The target is cytochrome c from Flavobacterium.

Target sequence: MKNMKKIIFGLAILAVFTFSQTTNAQAKPKGKEWKVPAGDASKKSPKVDAVAGKDIWGTNCKSCHGIKGLGDGTKAEKIDISCGDFSSKEFQSKSDGELFYYTKIGRKPMPSFKEKLSDTEVWQVVAYMRTFKK

Starting minibinder sequence: MPYAPLTERDRRMLAYLLAQLDAGEMSPAQVIREVEIAQTASPDLRERFRRYRGAGPEELRRRIVEALAE

All structures and binding effects are computed predictions, not measurements.

## Variant 1

With Q39->E in place, the target is predicted to be engaged worse than by the starting sequence, which remains the working design. Binder loop residue Q39 hydrogen-bonds to target N60, rests against L117 and bonds through its backbone to E121. The variant has no reliable pose, possibly because the new negative charge lies near target E121.

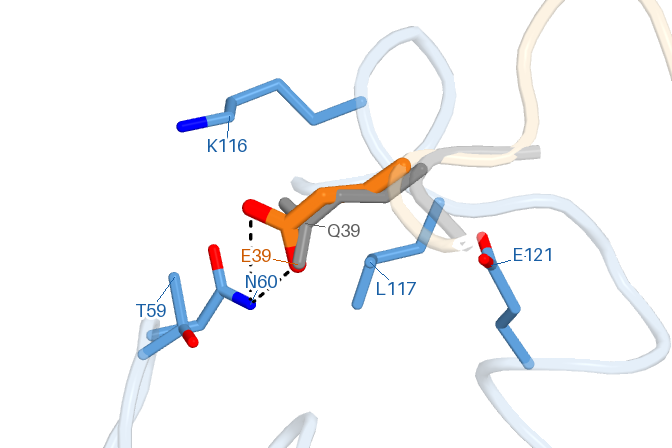
Q39->E near target N60, L117 and E121, with the old side chain gray, the new one orange and target residues blue. These views use one predicted model apiece and draw its polar contacts as dashes; the text follows the consensus of the predictions, so the two can differ.

## Variant 2

Binding is modelled for I37->V, which neither helps nor hurts appreciably. In binder helix 2, I37 lies against target L117 and S118; valine keeps both contacts and also meets E115 and K116. A smaller branched side chain seems sufficient, but the working design retains isoleucine.

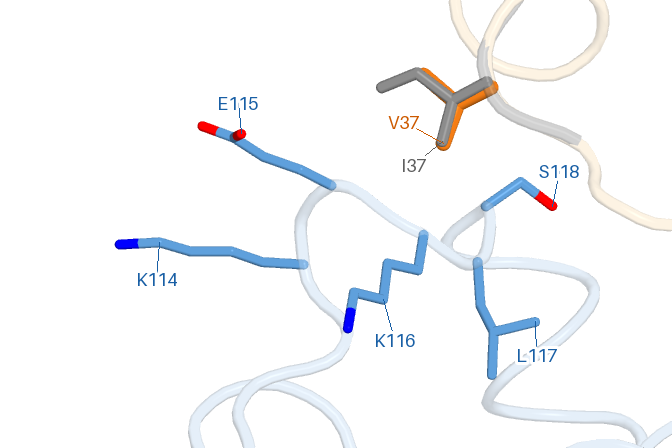
I37->V beside target E115, K116, L117 and S118.

## Variant 3

Carrying L17->F/E34->Q/A41->S, the binder is expected to bind less readily. Binder L17 and A41 only graze the target, whereas E34 in helix 2 hydrogen-bonds to the target backbone at D119 and T120. No dependable pose emerges. Glutamine may accept those bonds less well, although its effect is not isolated.

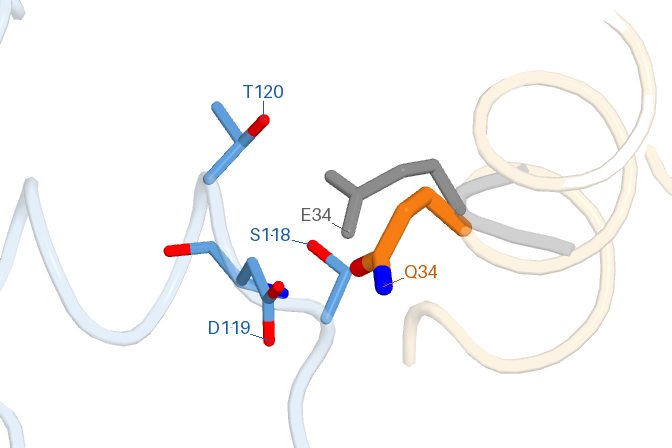
E34->Q overlaid on the earlier pose, with target S118, D119 and T120.

## Variant 4

With E34->S/I37->F/A38->H, predicted engagement is worse than for the working design, and placement becomes uncertain. Serine may be too short for the hydrogen bonds of binder E34. The two rings may crowd target S118, which binder I37 contacts and loop residue A38 just brushes.

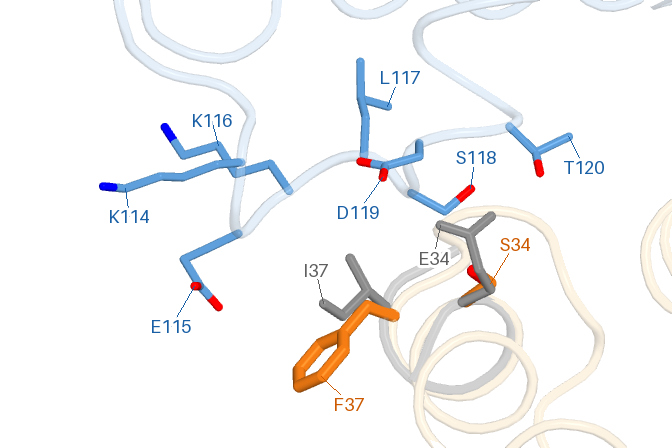
I37->F and E34->S overlaid on the earlier pose, along target K114 to T120.

## Variant 5

Evaluation of M26->Q predicts that it hurts binding. Binder M26 sits in a loop and makes only glancing contact with target T120. That contact does little to explain why the more polar glutamine leaves no reliable pose.

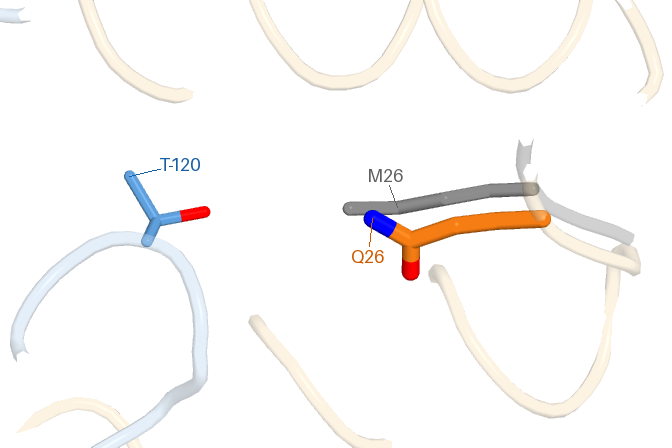
M26->Q near target T120.

## Variant 6

Given T40->H, the binder is predicted to bind less readily. Binder loop residue T40 hydrogen-bonds to target E121 through both backbone and side chain. The variant cannot be placed with confidence, suggesting that a bulky ring cannot reproduce the small hydroxyl's geometry.

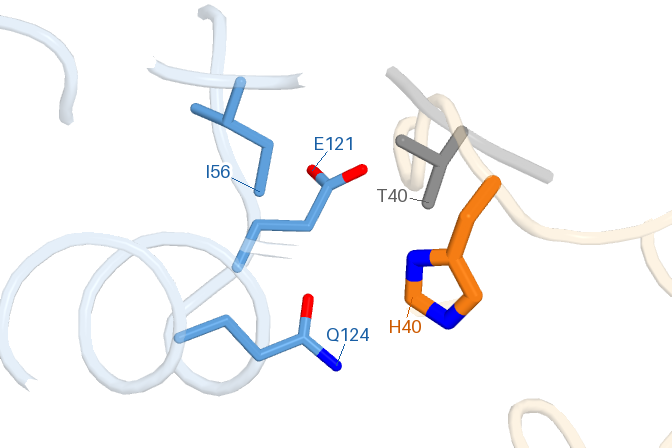
T40->H with target I56, E121 and Q124.

## Variant 7

With A19->E in place, the target is engaged better in the prediction. Neither alanine nor glutamate at this position in binder helix 1 touches the target consistently, so the contacts do not explain the gain. The variant becomes the working design.

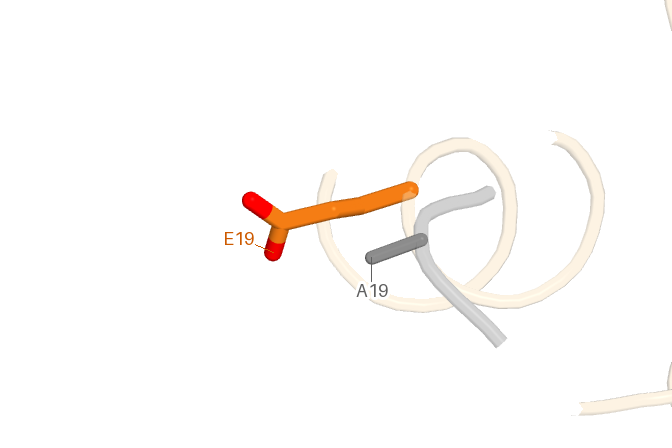
A19->E, with no target residue close enough to draw.

## Variant 8

Binding is modelled for R33->M/E34->R/Q39->N, which hurts it greatly and leaves no credible pose. Methionine cannot form the salt bridge from binder R33 to target E115, arginine reverses the charge facing the target backbone at D119 and T120, and asparagine shortens the reach toward target N60. Any of these could contribute.

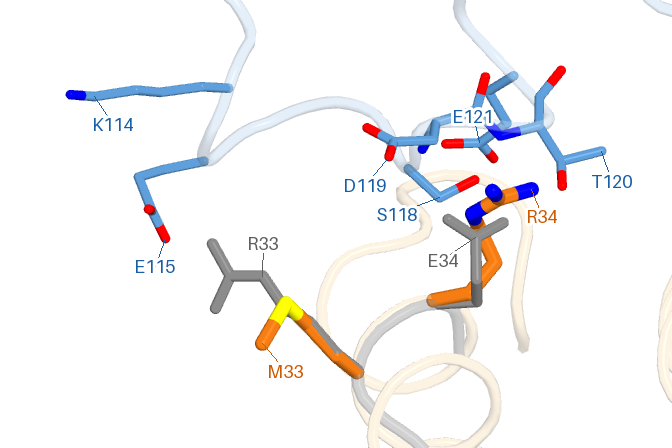
E34->R and R33->M overlaid on the earlier pose, near target E115, D119 and T120.

## Variant 9

Carrying R12->V/M13->N/Y16->V, the binder is expected to bind far more readily. In helix 1 of the working design, R12 and M13 lack steady contacts and Y16 rests on target T120. Now V12 grazes target A52 and Q124, N13 hydrogen-bonds to Q124, and V16 nestles against P46, V48 and T120, a largely nonpolar patch suited to valine.

Binder R9 also gains packing against target A52 and hydrogen bonds to its backbone and to Q124, while binder E34 loses a hydrogen bond to target S118. Smaller side chains may let the helix settle closer, though no single substitution can be credited. All three join E19 in the working design.

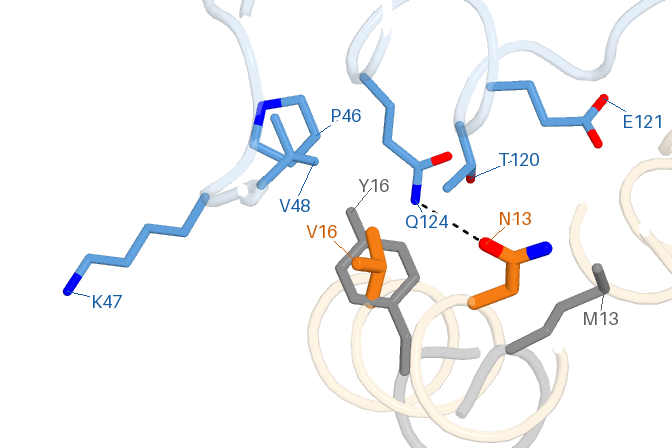
Y16->V and M13->N with target P46, V48, T120 and Q124.

## Variant 10

With Q20->D/Q39->P/T40->E, modelled engagement is far worse, and the pose is unresolved. Proline lacks the amide hydrogen that binder Q39 offers target E121, and glutamate replaces the neighboring hydroxyl with a potentially repulsive charge. Aspartate may also forfeit the contact between binder Q20 and target P46.

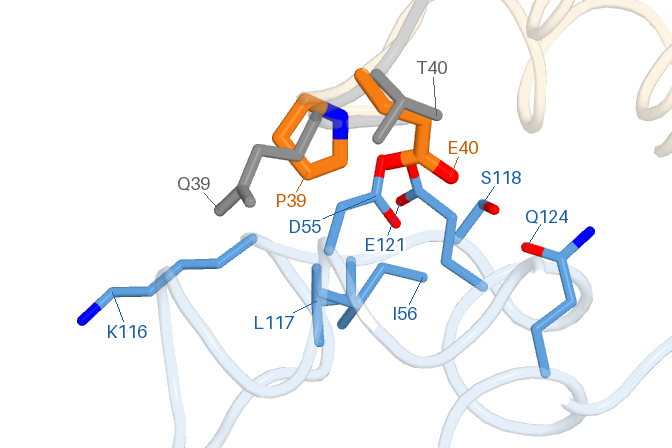
Q39->P and T40->E overlaid on the earlier pose, near target I56, L117 and E121.

## Variant 11

Evaluation of Q20->F predicts weaker binding. Phenylalanine in binder helix 1 lies against target P46 as glutamine does, but binder I37 loses contact with target S118. The ring gains no new partner and may shift the binder's seating.

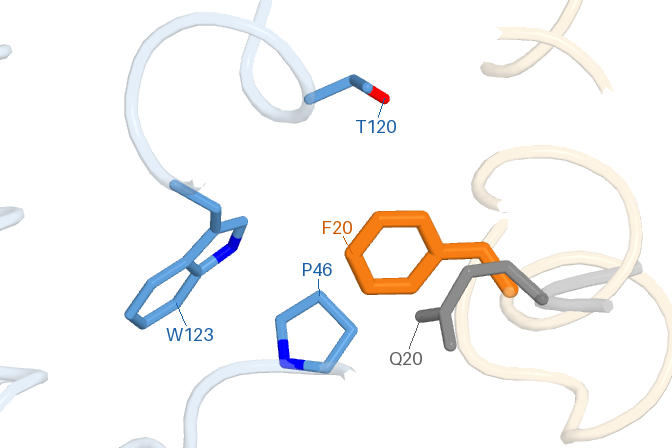
Q20->F with target P46, T120 and W123.

## Variant 12

Given D44->N, the binder is predicted to bind far less readily, with no trustworthy pose. D44, in binder helix 3, has no persistent target contact, so the interface offers no explanation. Its charge might instead support the binder's own fold.

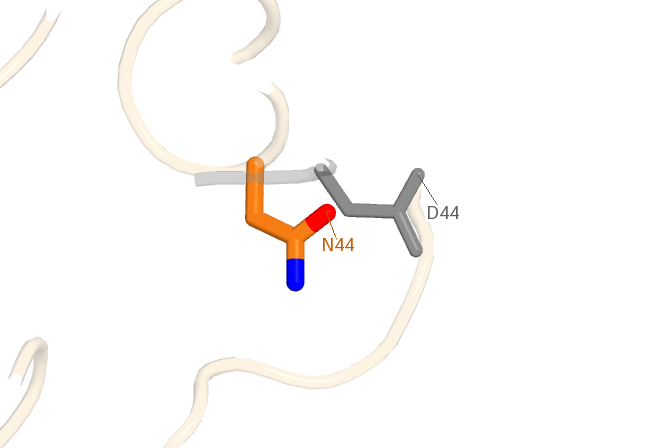
D44->N, with no target residue near enough to show.

## Variant 13

With V16->L/E34->F/Q39->P in place, predicted engagement is far worse and placement is uncertain. Phenylalanine cannot make the side-chain hydrogen bonds to target D119 and T120, nor proline the backbone bond to E121. Leucine may additionally overfill the space beside target P46 and V48.

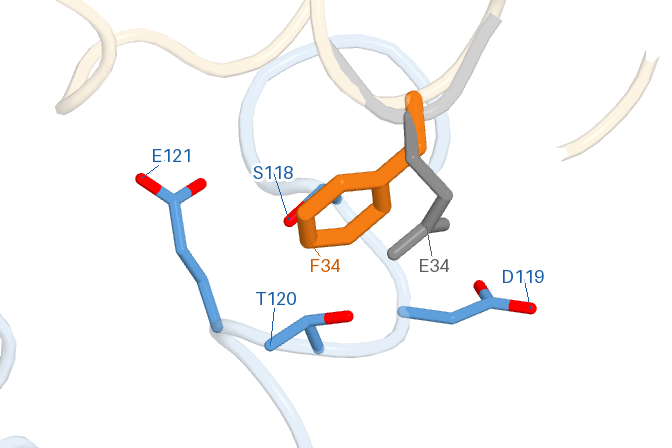
E34->F overlaid on the earlier pose, beside target S118 to E121.

## Variant 14

Binding is modelled for E34->I/I37->F/A38->P, which impairs it severely and yields no convincing pose. Isoleucine removes the hydrogen-bond acceptors facing target D119 and T120, phenylalanine adds bulk against E115, L117 and S118, and proline may distort the loop following binder helix 2.

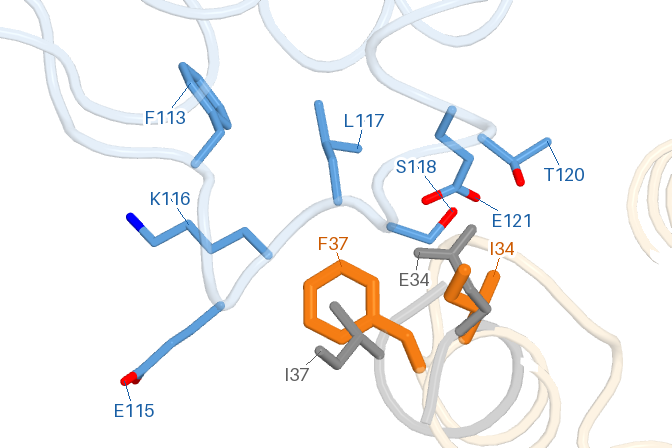
I37->F and E34->I overlaid on the earlier pose, near target E115, L117, S118 and T120.

## Variant 15

Carrying V16->L/E19->K/Q39->M, the binder is expected to bind far less readily and cannot be reliably positioned. Leucine enlarges the side chain facing target P46 and V48, and methionine gives up the hydrogen bond to target N60. Binder E19 now lightly touches target K47, which lysine could repel.

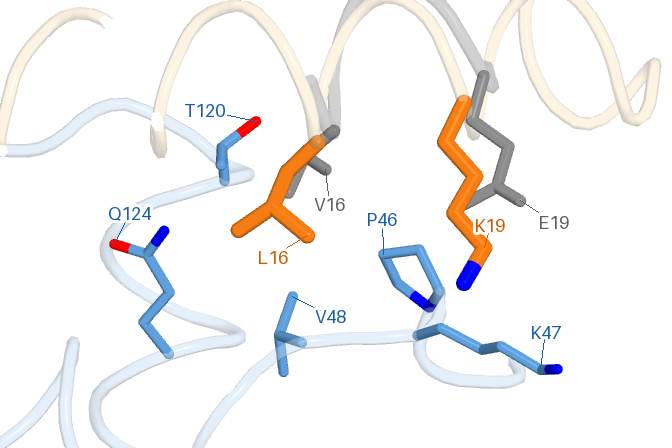
V16->L and E19->K overlaid on the earlier pose, near target P46, K47 and V48.

## Variant 16

With E8->D/N13->M/V16->Y, computed engagement is far worse. Binder position 8 has no steady contact either way. M13 trades the hydrogen bond to target Q124 for packing against T120. Y16 keeps target P46 but leaves V48 and T120 for D119 and W123, hydrogen-bonding to the latter.

Binder V12, M26 and Q39 gain contacts, yet R9 loses its hydrogen bonds to target A52 and Q124, and binder Q20 leaves target P46. The new contacts apparently fail to compensate for those lost along helix 1.

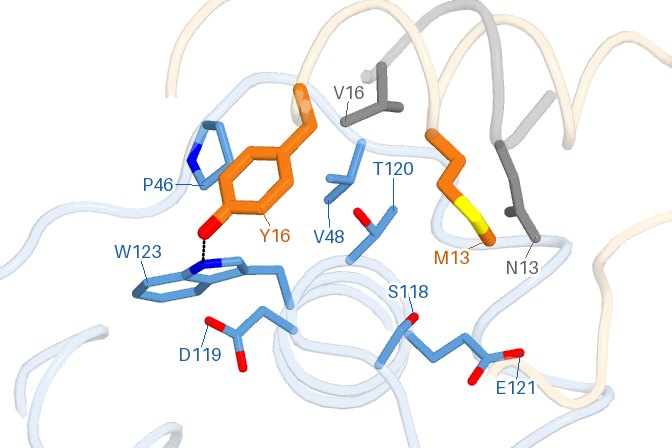
V16->Y and N13->M with target P46, V48, D119, T120 and W123.

## Variant 17

Evaluation of R9->Y/Q20->E/I37->E predicts a large loss of binding, with no dependable pose. Tyrosine cannot replace the salt bridge from binder R9 to target D55. The glutamates bring charge to packing sites at target P46 and L117, the latter close to acidic E115.

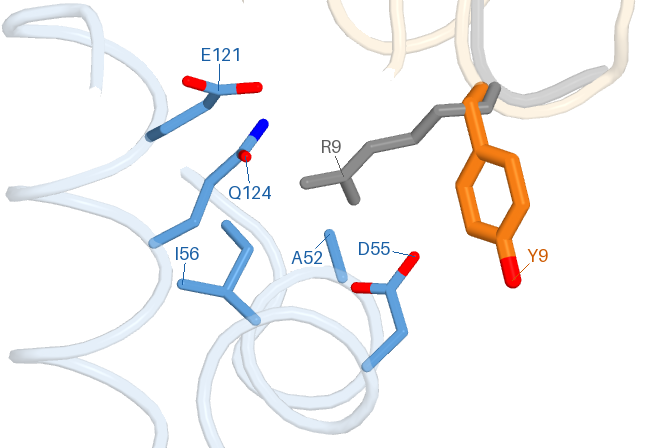
R9->Y overlaid on the earlier pose, near target A52, D55 and Q124.

## Variant 18

Given V16->S/E34->L/A41->Y, the binder is predicted to bind far less readily, and its placement is unresolved. Serine offers little nonpolar surface to target P46 and V48, while leucine's side chain cannot hydrogen-bond to D119 or T120. Tyrosine may be too large where binder A41 skims target E121.

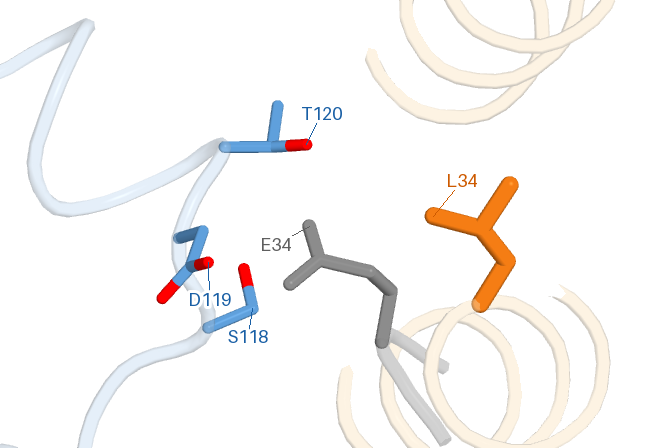
E34->L overlaid on the earlier pose, with target S118, D119 and T120.

## Variant 19

With R9->L/I37->Y/Q39->H in place, modelled engagement is far worse, without a reliable pose. Leucine cannot maintain arginine's polar bonds to target A52, D55 and Q124. The two rings may fit poorly around target L117, where binder I37 and Q39 both rest.

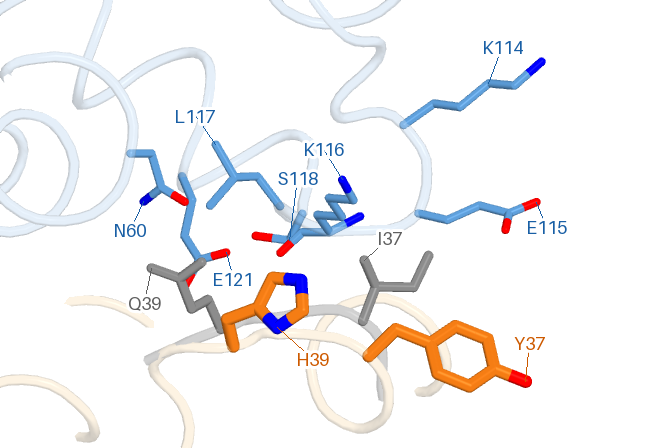
Q39->H and I37->Y overlaid on the earlier pose, near target N60, L117 and E121.

## Final design

The best design is variant 9, which carries R12->V/M13->N/Y16->V/A19->E. Its interface is modelled with confidence, and it is predicted to bind far better than the start.

Final sequence: MPYAPLTERDRVNLAVLLEQLDAGEMSPAQVIREVEIAQTASPDLRERFRRYRGAGPEELRRRIVEALAE

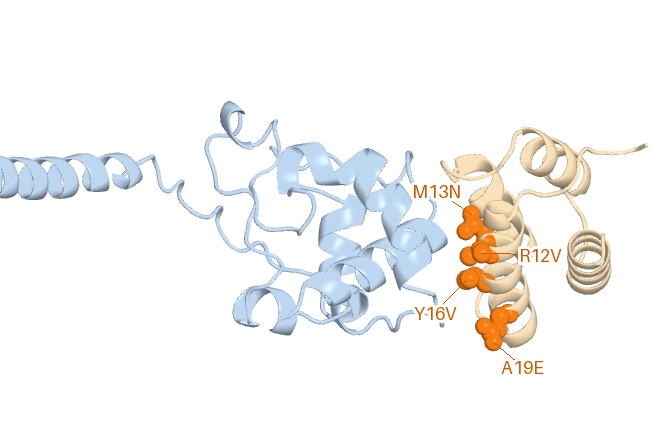
The final complex, with the target pale blue, the binder pale orange and substituted side chains as orange spheres.

## What the target favors

In binder helix 1, the predictions favor arginine at 9 for target D55, A52 and Q124, a short amide at 13 for target Q124, and a compact nonpolar residue at 16 for target P46, V48 and T120. Binder V12 and E19 accompany these, and glutamine is preferred to phenylalanine at 20.

In helix 2 and the following loop, they favor glutamate at 34, which bonds to the target backbone at D119 and T120 despite the like charge nearby, and isoleucine or valine at 37 against target L117 and S118. Binder Q39 reaches target N60, and together with T40 holds target E121.

The predictions disfavor aromatic bulk at these positions, acidic residues or proline in the loop facing target E121, and loss of the polar bonds made by binder R9 and E34, although much of this is inferred from combined substitutions. They also favor keeping binder M26 and D44, where single substitutions are costly despite little or no target contact.